The target was a cytochrome P460 domain-containing protein from Pseudomonadota.

Target sequence: MYKRHLVLVFAFLVPAGAIQAEPPFSGPEDVAFAGALWKAMEQSQLVGSNRFQSMPYQTPPPHGHMVEVLEGDISVDGRKDLVIVKKNFGKTKKETSQEIADNPDAFMTSITVMFKREAGYDEDNKNWFWAKYMPNGELMKNPKGMALAGRVAKGAKVACIACHSAAPGGDYVFIHDRYK

Starting binder: MSAAARAVEREVRRFIREMKKEGEPSPFELNKLLMDMMQTEDFKKSGLSPNELFRMIMRVHAEE

Structure prediction before any mutation:
């Protein structure tokens, strides 16, 4: 008679890996969204073989490479918002705007894209989803093999792109939404 | 080429000549011309695609 207190403190099994911080980019959801983003941009003629064209121009120092920048509103997974598409050109940094415009596929090295995600996605960086693609639409990877898609931390770069759209001279071409 | 497309080319050439009185137009100024011309009624009536207009601007720029 009486009373072993059963002190079975069953420690909650917390998997040790459950506390690991996830990187801000290159997750499966980031890669999937970048795939959907590419398809939406193709459908809107922002990338691919039927894309809109414009005169490329030289970026300011320190980069100095040639770019085309297109801007518009597209729907991705049922949500419409702003996309900025920067096509990067030049293998030697001596190419002219005219040489590139005459044969852009020979000079294109990468496509950098920013898409405005929903409120709460990444408020500190104005909710930009960032992706970097090969010209054929495959995601580029960093030296660690991580896909460049998601909250790729370049807040100053993102701000510079936004400043560029508001810069004196009005150098963006907003073709897509004006001709649908 | 249609009459509206001929009108578009005439206006593109006029603008490029005016720009060249002030110096060589920058890529920014050429892209602004592209955007402005796409808003015109002559372009909308022309049957030209945006890329056909772009190629016209490149050609006229090279000619002038």
């Amino acid at each position: 008679m009486y009373k072993r207190h059963l002190v079975l403190v069953f420690a909650f099994l917390v998997p040790a890996g459950a506390i690991q911080a996830e990187p801000p980019f290159s997750g499966p959801e980031d890669v999937a969204f970048a795939g959907a983003l590419w398809k939406a941009m193709e459908q809107s003629q922002l990338v691919g073989s039927n894309r809109f064209q414009s005169m490329p121009y030289q970026t300011p120092p320190p980069h100095g490479h040639m770019v085309e920048v297109l801007e518009g509103d597209i729907s991705v997974d049922g949500r419409k918002d702003l996309v900025i598409v920067k096509k990067n050109f030049g293998k030697t940094k001596k190419e002219t705007s005219q040489e590139i415009a005459d044969n852009p596929d020979a000079f294109m090295t990468s496509i950098t894209v920013m898409f405005k995600r929903e409120a709460g996605y990444d408020e500190d960086n104005k909710n930009w989803f960032w992706a970097k693609y090969m010209p054929n639409g495959e995601l580029m990877k960093n030296p660690k093999g991580m896909a460049l898609a998601g909250r790729v931390a370049k807040g100053a770069k993102v701000a510079c792109i936004a400043c560029h759209s508001a810069a004196p001279g009005g150098d963006y071409v907003f073709i897509h939404d004006r001709y649908k | 080429m249609s009459a509206a497309a001929r009108a578009v080319e005439r206006e593109v050439r006029r603008f490029i000549r005016e720009m060249k009185k002030e110096g060589e137009p920058s890529p920014f100024e050429l892209n602004k011309l592209l955007m402005d011309m796409m808003q015109t009624e002559d372009f909308k009536k022309s049957g030209l695609s945006p890329n056909e207009l772009f190629r016209m601007i490149m050609r006229v720029h090279a000619e002038e």

Nothing was measured in a laboratory: every structure was predicted, and each effect was judged by how a model rated the interface.

## Design 1: N31Y, L34W, F43D

Together, N31Y, L34W and F43D were predicted to destabilize the complex severely. In the starting binder, Asn31 hydrogen-bonded to the backbone of target Met55, Leu34 grazed target Gln53, Ser54 and Ile175, and Phe43 lay against target Tyr179. The variant had no reliable pose. Two bulky rings may have crowded the interface, while aspartate was probably a poor substitute for an aromatic contact.

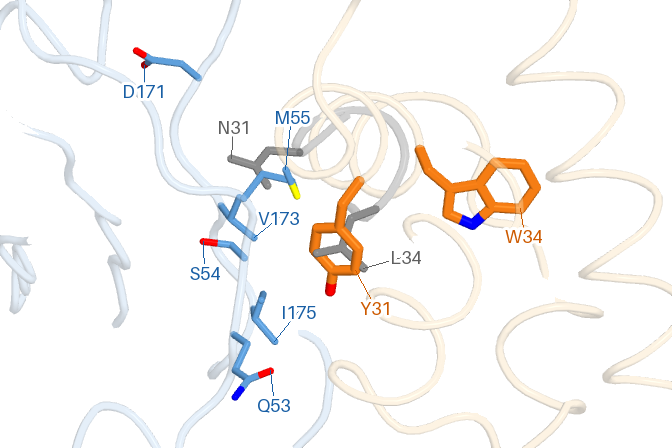
N31Y and L34W laid onto the earlier pose near target Gln53, Ser54 and Met55, with old side chains gray, new ones orange and target residues blue. Only one of the repeated predictions is pictured each time, with dashes for its possible hydrogen bonds; the text follows the consensus of the predictions, so the two can differ.

## Design 2: N51I, R55M

With N51I and R55M, predicted affinity fell sharply. Binder Asn51 had hydrogen-bonded to the target backbone at Arg51 and Gln53, and binder Arg55 to target Gln53 and the Ala101 backbone. Neither new side chain can donate a hydrogen bond, which may explain why the model could not place the variant confidently.

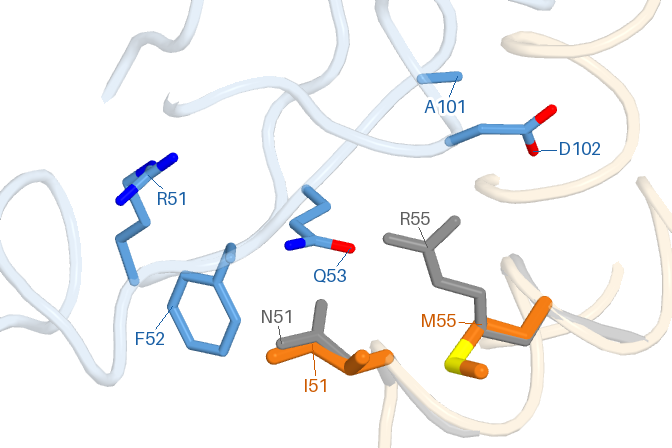
N51I and R55M laid onto the earlier pose near target Arg51, Gln53 and Ala101.

## Design 3: F28N, R55N

F28N with R55N made binding far less likely, by the model, and left the pose uncertain. The binder's Phe28 ring had rested on target Tyr57 and Asp171. Asparagine offered less packing surface there, and at position 55 was perhaps too short to reach arginine's partners.

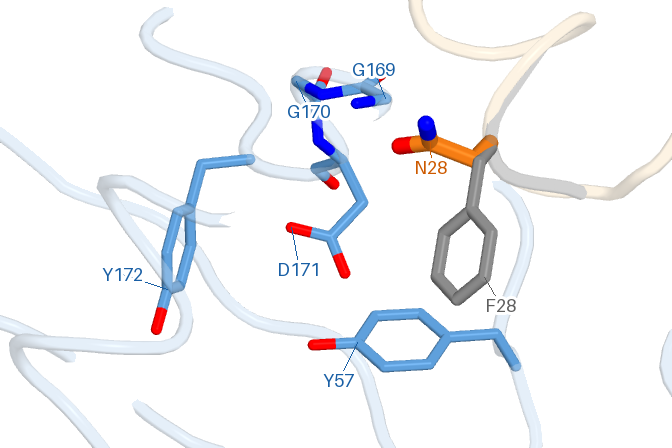
F28N laid onto the earlier pose near target Tyr57 and Asp171.

## Design 4: P27T, N31V, M38F

The predicted effect of P27T, N31V and M38F was strongly negative. Binder Pro27 had contacted target Tyr57, and binder Met38 target Ile175. No dependable new contacts emerged, but valine's side chain could not reproduce the hydrogen bond from Asn31 to the target backbone, one plausible cost.

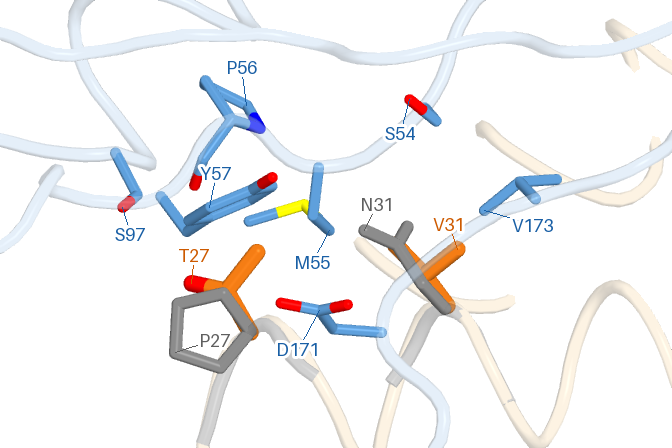
N31V and P27T laid onto the earlier pose near target Met55 and Tyr57.

## Design 5: P27I, F28K

The design carrying P27I and F28K was far inferior by the score and lacked a credible pose. Both original residues had leaned on target Tyr57. Exchanging their rings for a branched chain and a flexible, charged one may have spoiled the fit against that aromatic surface.

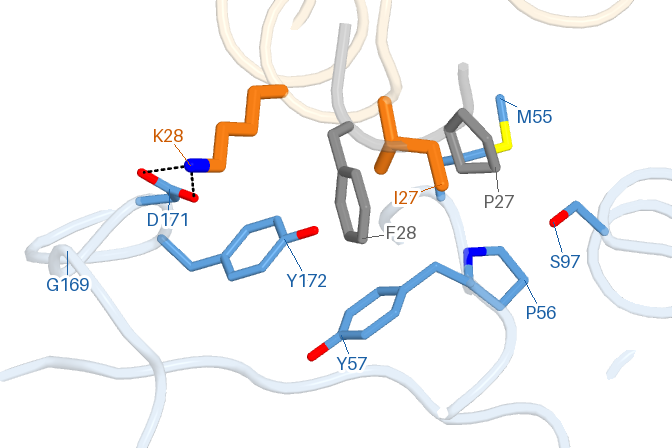
P27I and F28K near target Tyr57 and Asp171.

## Design 6: Q39Y, F54N, M58N

Predicted affinity dropped steeply with Q39Y, F54N and M58N. Binder Phe54 had covered target Gln53, Ser54 and Met55, Met58 had met target Ala101 and Asp102, and Gln39 had only brushed target Arg178. The new placement was unreliable, though losing phenylalanine's broad nonpolar face was a likely contributor.

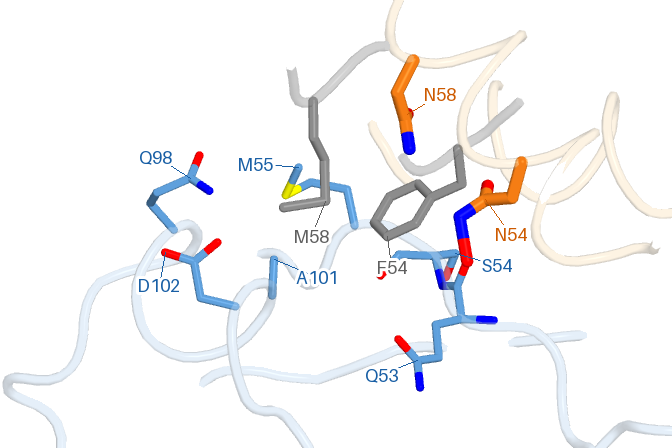
F54N and M58N near target Gln53, Met55 and Ala101.

## Design 7: M38F, P50V

M38F and P50V were predicted to destabilize the complex, though less drastically than the preceding mutations. Binder Val50 kept proline's contact with target Phe52, while Phe38 packed against target Tyr179 in place of Ile175. Both positions still had partners, so the contacts did not clearly explain the decline.

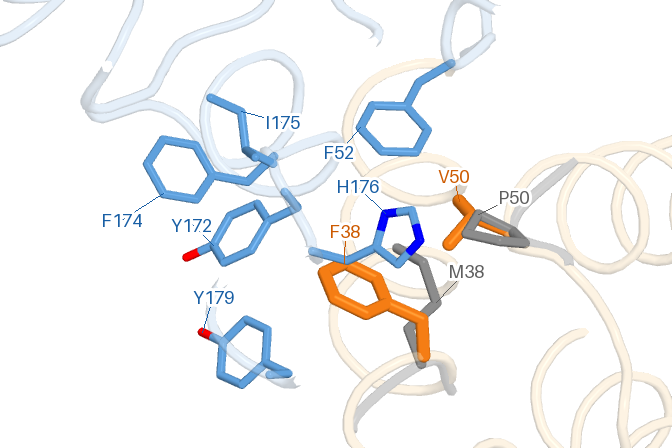
M38F and P50V near target Phe52, Ile175 and Tyr179.

## Design 8: F28L, N51M

Combining F28L and N51M had a strongly negative predicted effect and gave no trustworthy pose. Leucine stayed hydrophobic but lacked the flat ring that had met target Tyr57, and methionine could not replace Asn51's hydrogen bonds to the target backbone. Either loss could have mattered.

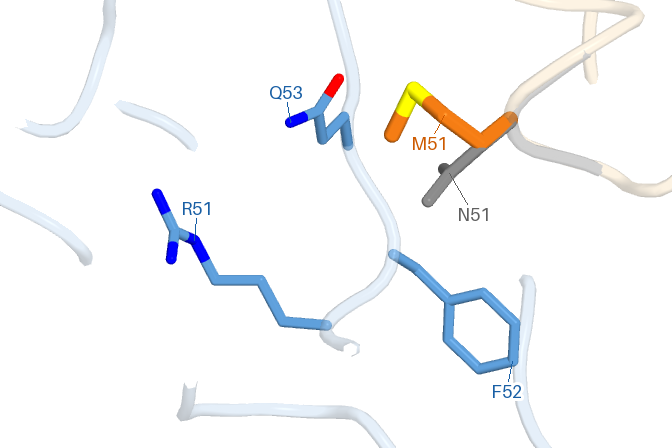
N51M laid onto the earlier pose near target Arg51, Phe52 and Gln53.

## Design 9: P27I, L30V, Q39F

With P27I, L30V and Q39F, the design was much less likely to bind, by the model, and its placement was unresolved. Binder Leu30 had packed against target Met55, which the shorter valine may have struggled to reach. Isoleucine may also have disturbed the fit against target Tyr57, whereas position 39 had little contact to lose.

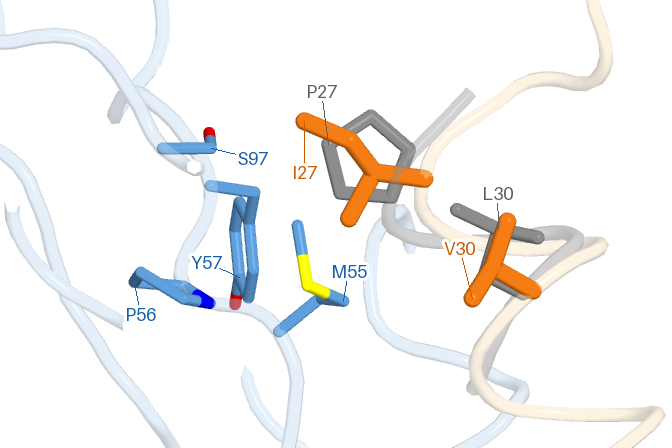
P27I and L30V near target Met55 and Tyr57.

## Design 10: P50A, N51Q

P50A and N51Q lowered predicted affinity greatly, leaving no convincing pose. Alanine offered target Phe52 less surface than proline had. Glutamine preserved the amide of binder Asn51, but its extra carbon may have misaligned the hydrogen bonds to the target backbone, since such bonds depend on distance and angle.

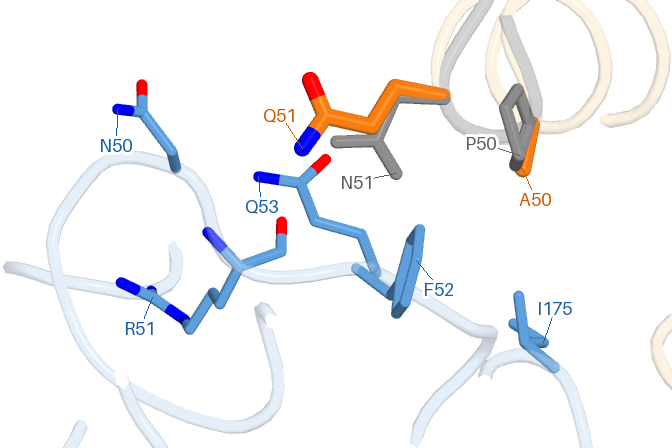
N51Q and P50A laid onto the earlier pose near target Arg51, Phe52 and Gln53.

## Design 11: L30W, F54Q

The pair L30W and F54Q was far inferior by the score, so the starting binder remained the current lead. Binder Leu30 and Phe54 had both touched target Met55. The variant's contacts were uncertain, but enlarging one residue and making the other polar may have disrupted this hydrophobic cluster.

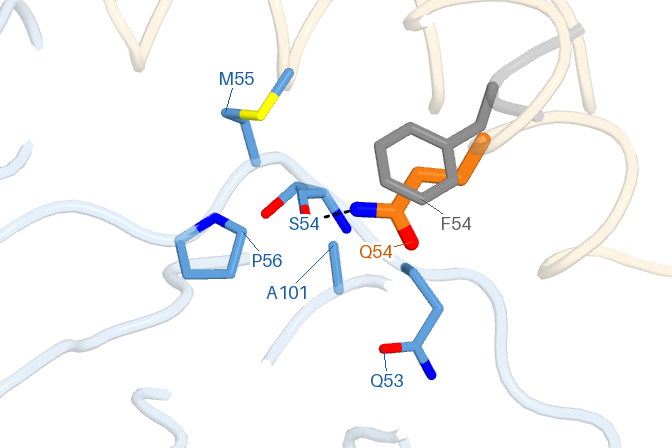
F54Q near target Gln53, Ser54 and Met55.

## Design 12: E29Y, Q39K

E29Y and Q39K were predicted to stabilize the complex, and this design became the current lead. The binder adopted a different pose. Where Gln39 had skimmed target Arg178, Lys39 formed a salt bridge with target Asp73. Binder position 29 had no consistent contact before or after. The new charge pair may have favored the rearrangement, but neither mutation was tested alone.

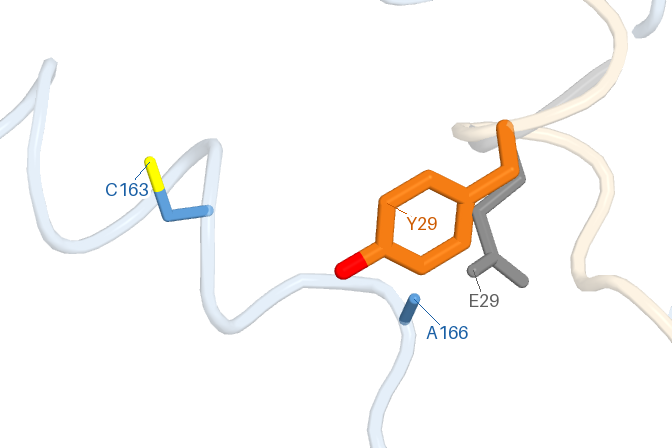
E29Y, with the old binder laid onto the new pose, near target Cys163 and Ala166.

## Design 13: F28Y, K44R

Adding F28Y and K44R to the current lead raised predicted affinity, and both were carried forward. Binder Tyr28 retained phenylalanine's packing against target Tyr57 and Val69 and gained a hydrogen bond to target Glu71. Neither lysine nor arginine at position 44 engaged the target consistently. The added hydroxyl was therefore the likelier explanation, although its effect was not isolated.

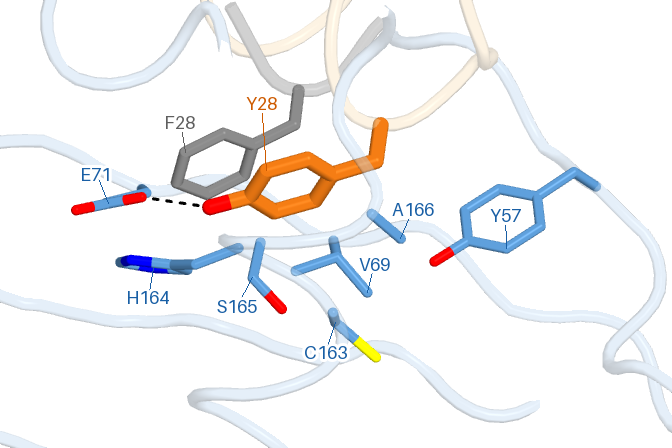
F28Y near target Tyr57, Val69 and Glu71.

## Design 14: P25R, Y29R, M35R

The predicted effect of P25R, Y29R and M35R was strongly negative, and design 13 stayed the current lead. Binder Met35 had nestled among target Leu46, Phe52, Leu70 and Glu71. In the variant's changed pose, Arg35 merely grazed target Gly170, Tyr172, Val173 and Phe174. Position 29 lost a faint touch on target Ile175, and position 25 remained without a regular partner. The largely hydrophobic patch around Met35 probably accommodated a charge poorly, though all three arginines could have contributed.

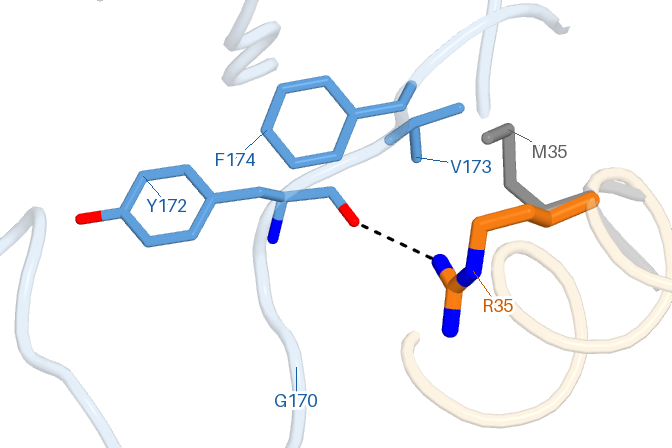
M35R, with the old binder laid onto the new pose, near target Tyr172, Val173 and Phe174.

## Design 15: F15L, K39Q, M58A

With F15L, K39Q and M58A, the design was superior to the current lead by the score, and all three were kept. Leu15 lost phenylalanine's slight contact with target Tyr179. The restored Gln39 gave up the salt bridge to target Asp73 and just reached Lys80. Ala58 only brushed target Met55, where methionine had packed, and as the pose shifted, binder Pro27 also left Met55. These losses did not explain the gain, but suggested that the salt bridge was dispensable by then.

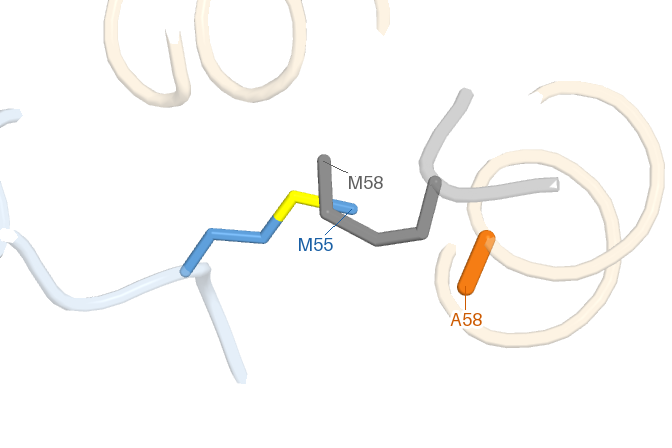
M58A near target Met55.

## What the predictions favored

Design 15 was the best overall, with a confidently modelled interface and a predicted affinity far above that of the start. It carried F15L, F28Y, E29Y, K44R and M58A.

Final binder: MSAAARAVEREVRRLIREMKKEGEPSPYYLNKLLMDMMQTEDFRKSGLSPNELFRMIARVHAEE

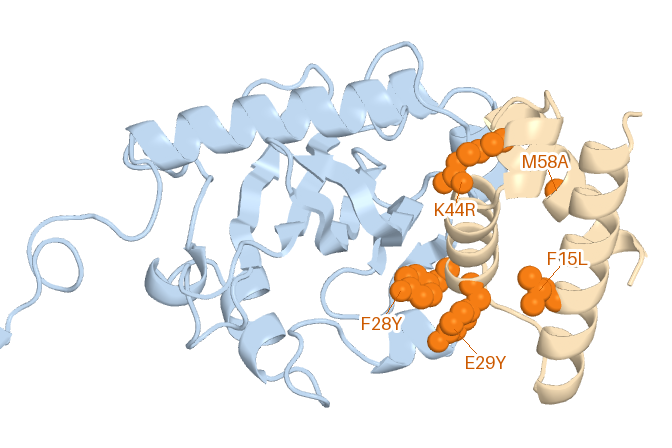
The final complex, with the target pale blue, the binder pale orange and side chains that differ from the start as orange spheres.

Binder helices 2 and 4 carried the final interface. Because mutations always came in groups, the preferences at each position are inferences.

The predictions favored an aromatic ring with a hydroxyl at binder position 28. Tyr28 packed against target Tyr57, Val69 and Asp177 and hydrogen-bonded to Glu71 and Arg178. Beside it, binder Pro27 met target Tyr57, and Tyr29 now lay against target Arg178 and bonded to its backbone.

They also favored nonpolar side chains around target Phe52 and Met55. Binder Leu34, Met35, Met38 and Pro50 gathered around the former, and Leu30 and Phe54 covered the latter. Short amides suited the target's accessible backbone, with binder Asn31 bonding to Met55 and Val69, and binder Asn51 to Gln53. Position 39 needed no charge, and position 58 no bulk.

The changes to avoid, by these predictions, were removing the rings at binder positions 27, 28, 50 or 54, resizing Leu30, putting a charge at 35, and replacing Asn31 or Asn51, even with glutamine in the latter case.